Biochemist: The target is an acylphosphatase from Alphaproteobacteria: MEKELSCSYLVRIEGRVQGVWYRRWTEQQAKKRDLSGWVKNLPDGAVEALVSGPESGVRQMLQDFQNGPSAAEVLSVEARECDPPAKTGFHLIKST

The starting binder is a nanobody: DVQLVESGGGLVQPGGSLRLSCAASESISRFFLMAWYRQGPGEQRELVAVIWRDGITTYADSVKGRFTISRDNAKNMVYLLMSNLRPEDTAVYYCNRGLAGPWGQGTQVTVSS

Where does it sit?

Structural biologist: Against the target's helix from Glu55 to Gln66 and neighbouring strands carrying Cys7, Tyr9 and Val77 to Arg80. Numbering runs sequentially along each chain. All structures and binding effects here come from computation, not measurement.

Biochemist: Each round mutates the baseline, the best binder so far. Is Leu99Phe/Gly101Arg predicted to improve on it?

Structural biologist: No, a step backward. In CDR3, Leu99 packs against the target's Leu62, Glu78 and Ala79, and hydrogen-bonds backbone to backbone with Ala79. Gly101 makes a backbone hydrogen bond to target Arg80. The variant has no reliable pose; bulkier side chains may crowd this strand.

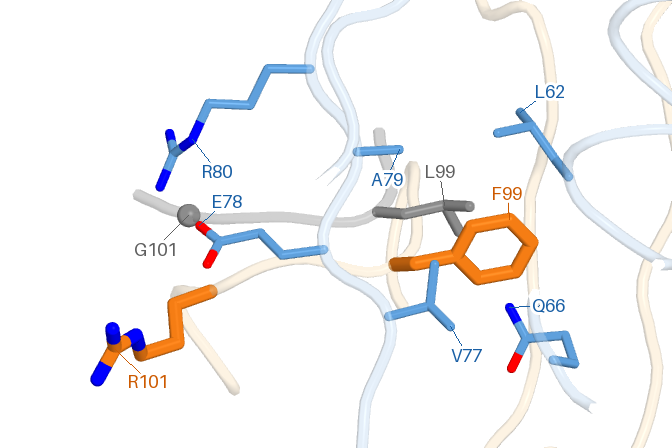
Leu99Phe/Gly101Arg near target Leu62, Ala79 and Arg80, with old side chains gray, new ones orange and target residues blue. Only one of the repeated predictions is pictured each time, with dashes for its possible hydrogen bonds; some don't hold up in repeat predictions, and the text doesn't count them.

Biochemist: Would Arg53Phe/Leu99Tyr bind more weakly or more strongly?

Structural biologist: Much more weakly, the prediction says. Arg53, in CDR2, lies against target Leu5 and forms a salt bridge with Glu55, which phenylalanine cannot do. Leu99 changes too, and the placement becomes uncertain.

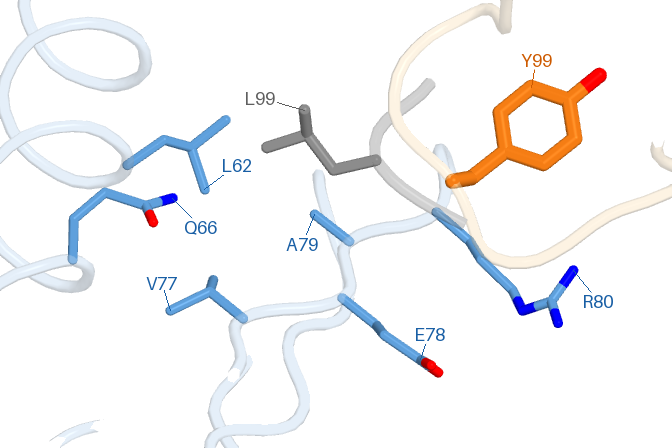
Leu99Tyr overlaid on the baseline pose, near target Leu62 and Ala79.

Biochemist: What happens with Asp54Val/Leu99Tyr?

Structural biologist: Predicted binding deteriorates sharply. Valine removes the charge that pairs CDR2's Asp54 with target Arg59. Without a dependable pose, I can't separate that from the tyrosine's effect.

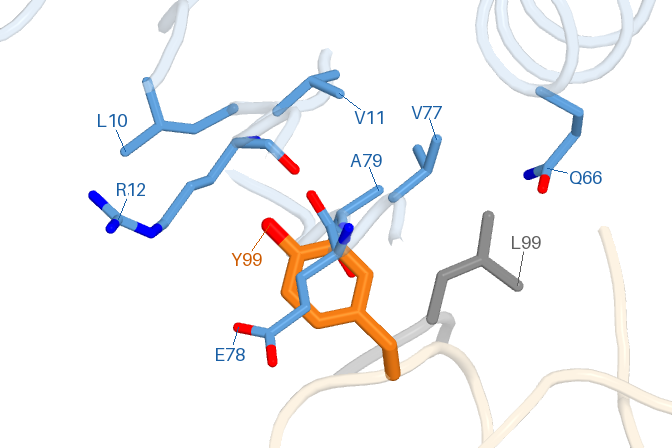
Leu99Tyr overlaid on the baseline pose, near target Gln66, Val77 and Ala79.

Biochemist: Is Arg53Tyr/Ala100Trp expected to beat the baseline?

Structural biologist: No, it falls far behind, with no convincing placement. Tyrosine cannot keep the salt bridge to target Glu55, and tryptophan may be too large where Ala100 rests on target Arg80.

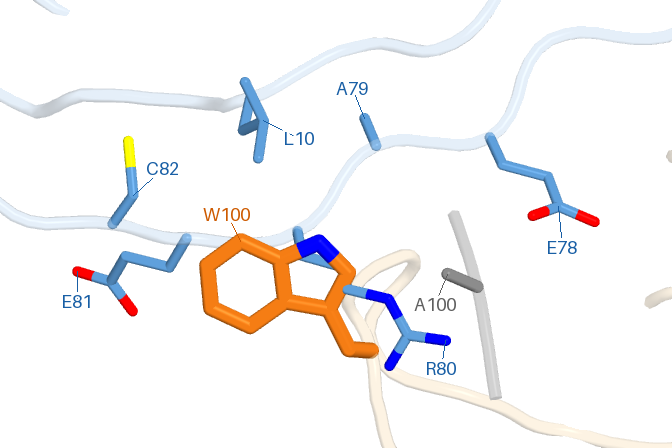
Ala100Trp overlaid on the baseline pose, near target Glu78 and Arg80.

Biochemist: Weaker or stronger with Arg97Tyr/Leu99Ile?

Structural biologist: Far weaker, as modelled, and the pose is unresolved. Arg97, in CDR3, forms a salt bridge with target Glu81 that tyrosine cannot. Isoleucine branches closer to the backbone than leucine, which might disturb the pairing with target Ala79.

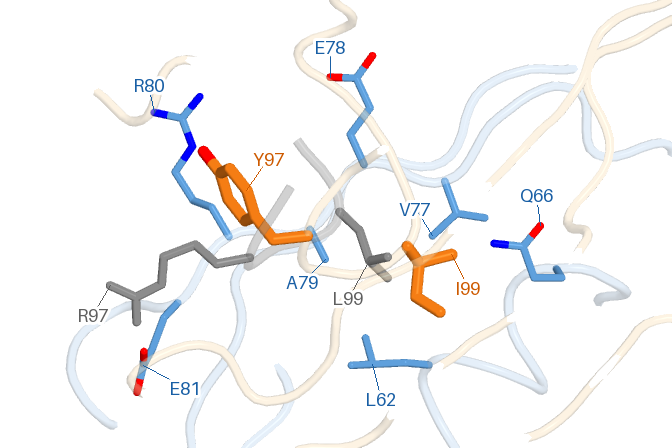
Arg97Tyr/Leu99Ile near target Leu62, Ala79 and Glu81.

Biochemist: What does Arg97Leu/Ala100Pro do?

Structural biologist: Computed binding drops steeply. Leucine removes the charge facing target Glu81, while proline restricts the backbone beside Arg80. No trustworthy pose emerges to show which matters.

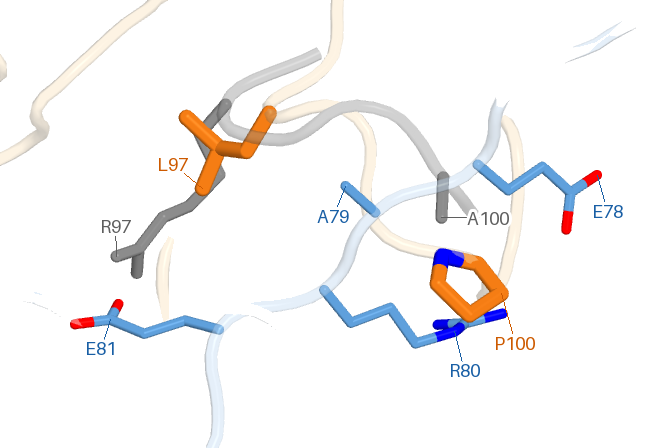
Arg97Leu/Ala100Pro overlaid on the baseline pose, near target Arg80 and Glu81.

Biochemist: Is Phe32Leu/Arg97His an improvement?

Structural biologist: No, a large predicted setback, with no settled pose. Phe32, in CDR1, nestles among the target's Cys7, Tyr9, Glu55, Val58 and Arg59. Leucine may underfill that space, and histidine is shorter than arginine and mostly uncharged.

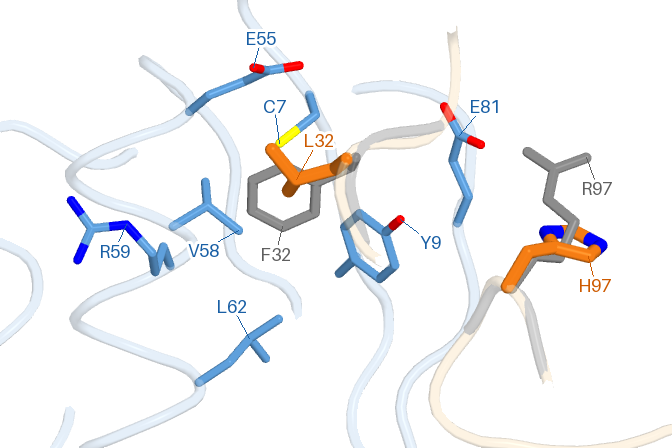
Phe32Leu/Arg97His overlaid on the baseline pose, near target Tyr9, Val58 and Glu81.

Biochemist: Would Phe32Tyr/Asp54Trp weaken or strengthen binding?

Structural biologist: Weaken it greatly, by prediction. Tyrosine adds a hydroxyl to the ring beside target Cys7 and Val58, and tryptophan forfeits the salt bridge with Arg59. Either could explain why the placement turns unreliable.

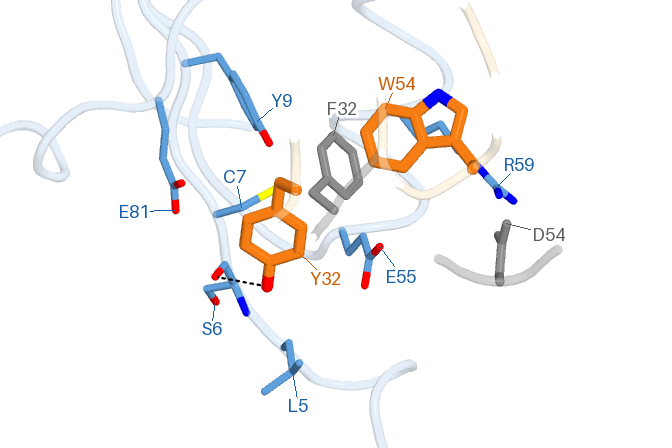
Phe32Tyr/Asp54Trp near target Cys7, Tyr9 and Arg59.

Biochemist: What happens when the binder carries Thr58Asn/Ala100Ser?

Structural biologist: Predicted binding improves. In CDR2, Asn58 keeps threonine's hydrogen bond to target Gln63 and also packs against it. Ser100 trades alanine's contact with target Arg80 for a hydrogen bond to the Ala79 backbone, though Leu99 leaves Leu62. The polar contacts plausibly help, but I can't divide the credit. Both mutations enter the baseline.

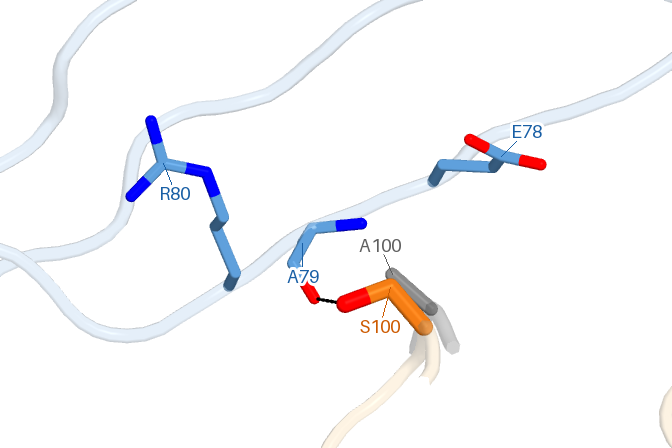
Ala100Ser near target Glu78, Ala79 and Arg80.

Biochemist: Does Leu99Ile/Ser100Gly improve on that?

Structural biologist: No, it is predicted to be far worse, with no credible pose. Both residues hydrogen-bond to target Ala79 in the baseline. Glycine removes serine's hydroxyl, and isoleucine may strain the backbone pairing.

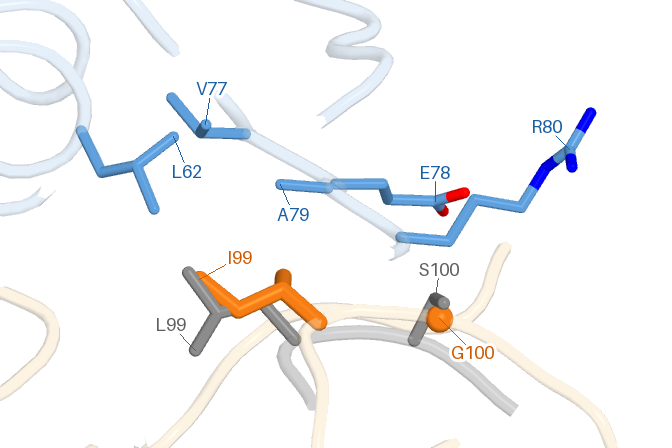
Leu99Ile/Ser100Gly near target Glu78 and Ala79.

Biochemist: Weaker or stronger with Arg97Lys/Ser100Gly?

Structural biologist: Much stronger, the model suggests, so both are kept. Lys97 loses the salt bridge to target Glu81 and finds no stable partner. Gly100 gives up its hydrogen bond and only grazes Glu78, while Leu99 gains packing on Glu78. These contacts hardly explain so large a gain. Since Gly100 appears in both rounds, isoleucine looks the likelier problem in the previous one.

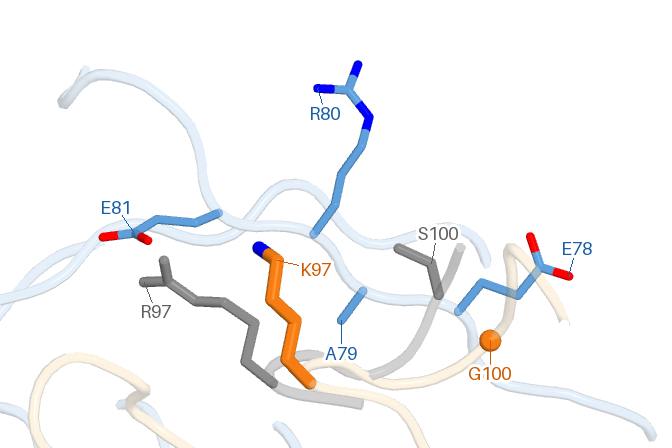
Arg97Lys/Ser100Gly near target Glu78, Ala79 and Glu81.

Biochemist: What does Asp54Glu/Asn58Pro do?

Structural biologist: Modelled binding deteriorates badly. Glu54 keeps the salt bridge to target Arg59 and adds packing there, but Pro58 loses Gln63, and the binder's Arg53 stops packing on Leu5 and Glu55. Proline or the longer acid may shift CDR2.

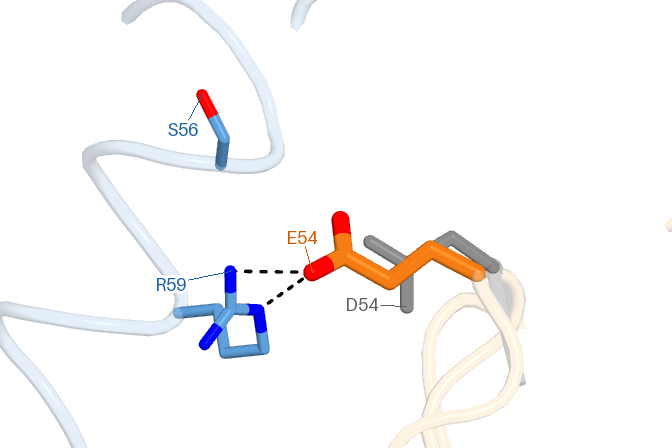
Asp54Glu near target Ser56 and Arg59.

Biochemist: Is Phe32Tyr/Gly98Pro predicted to be better?

Structural biologist: No, much worse, and its position is uncertain. The hydroxyl again enters Phe32's largely nonpolar surroundings. Gly98 only brushes target Ala79, but proline could distort CDR3 right beside Leu99.

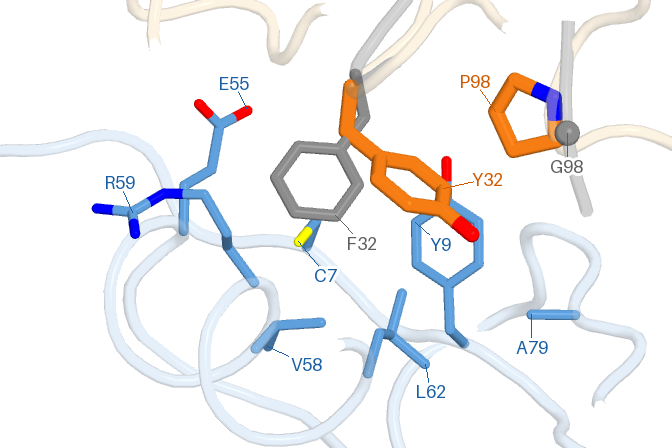
Phe32Tyr/Gly98Pro overlaid on the baseline pose, near target Tyr9, Val58 and Ala79.

Biochemist: Would Asn58Pro/Leu99Asn bind more weakly or more strongly?

Structural biologist: Far more weakly, we'd expect. Proline removes the amide that bonds to target Gln63, and asparagine makes the side chain against Glu78 and Ala79 polar. No firm pose is available to distinguish those effects.

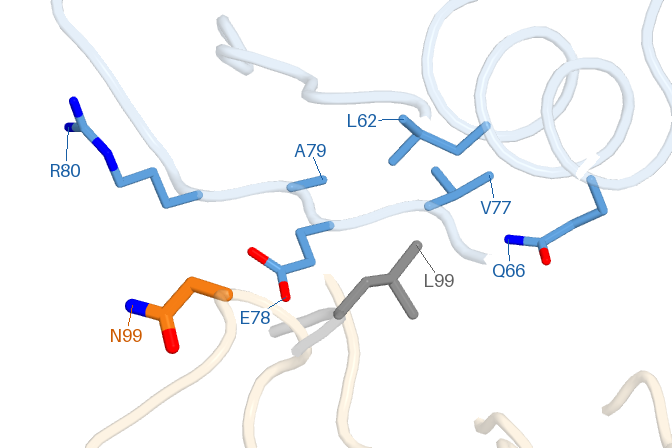
Leu99Asn overlaid on the baseline pose, near target Glu78 and Ala79.

Biochemist: What happens with Leu99Tyr/Gly100Asp?

Structural biologist: Predicted binding falls a long way, leaving the placement in doubt. Tyrosine may fit poorly where leucine meets the target strand, and aspartate could repel target Glu78.

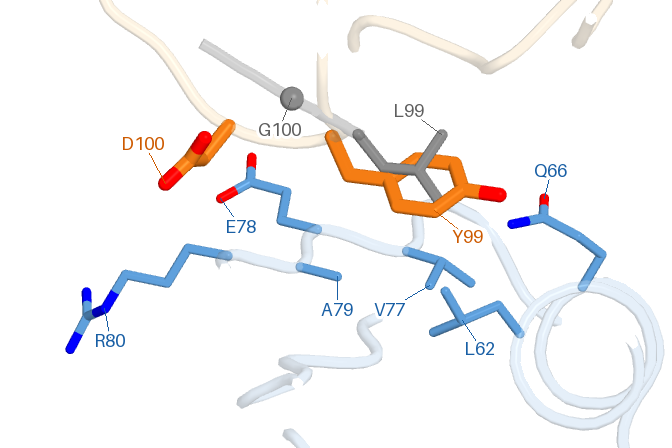
Leu99Tyr/Gly100Asp near target Glu78, Ala79 and Arg80.

Biochemist: Is Trp52Tyr/Gly98Gln expected to beat the baseline?

Structural biologist: Yes, an improvement, and both are kept. In CDR2, Tyr52 retains tryptophan's packing on target Arg59 but loses Leu62. Gln98 packs against target Arg80, where glycine merely skimmed Ala79. That added contact may outweigh the loss, though neither mutation appears alone.

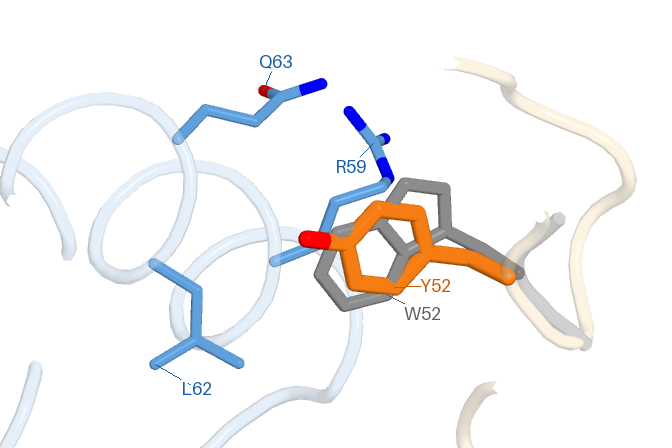
Trp52Tyr near target Arg59, Leu62 and Gln63.

Biochemist: Which design comes out best overall?

Structural biologist: That one, carrying Trp52Tyr/Thr58Asn/Arg97Lys/Gly98Gln/Ala100Gly. Its interface is confidently modelled, and it is predicted to bind far better than the start: DVQLVESGGGLVQPGGSLRLSCAASESISRFFLMAWYRQGPGEQRELVAVIYRDGITNYADSVKGRFTISRDNAKNMVYLLMSNLRPEDTAVYYCNKQLGGPWGQGTQVTVSS

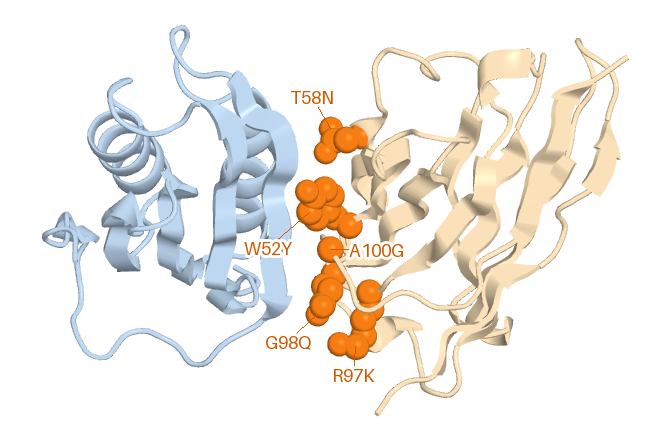
The final complex, with the target pale blue, the binder pale orange and side chains differing from the start as orange spheres.

Biochemist: So what does this target want?

Structural biologist: The predictions favor phenylalanine at binder position 32, among the target's Cys7, Tyr9 and Val58. Along the helix, they favor complementary charges: Arg53 facing target Glu55, and Asp54 facing target Arg59, which the binder's Tyr52 and Ile56 also pack against. Asn58 offers an amide to target Gln63.

Along the strand, they favor Leu99 pairing with the backbone of target Ala79, flanked by Gln98 against Arg80 and a small residue at 100, best seen with glycine alongside Lys97. The salt bridge to Glu81 appears dispensable.

Every variant that replaces Phe32, Arg53, Asp54 or Leu99 fares worse, as does every one adding proline or putting tryptophan or aspartate at 100. The mutations always come in pairs, so individual blame is uncertain, but those are the changes the predictions suggest avoiding.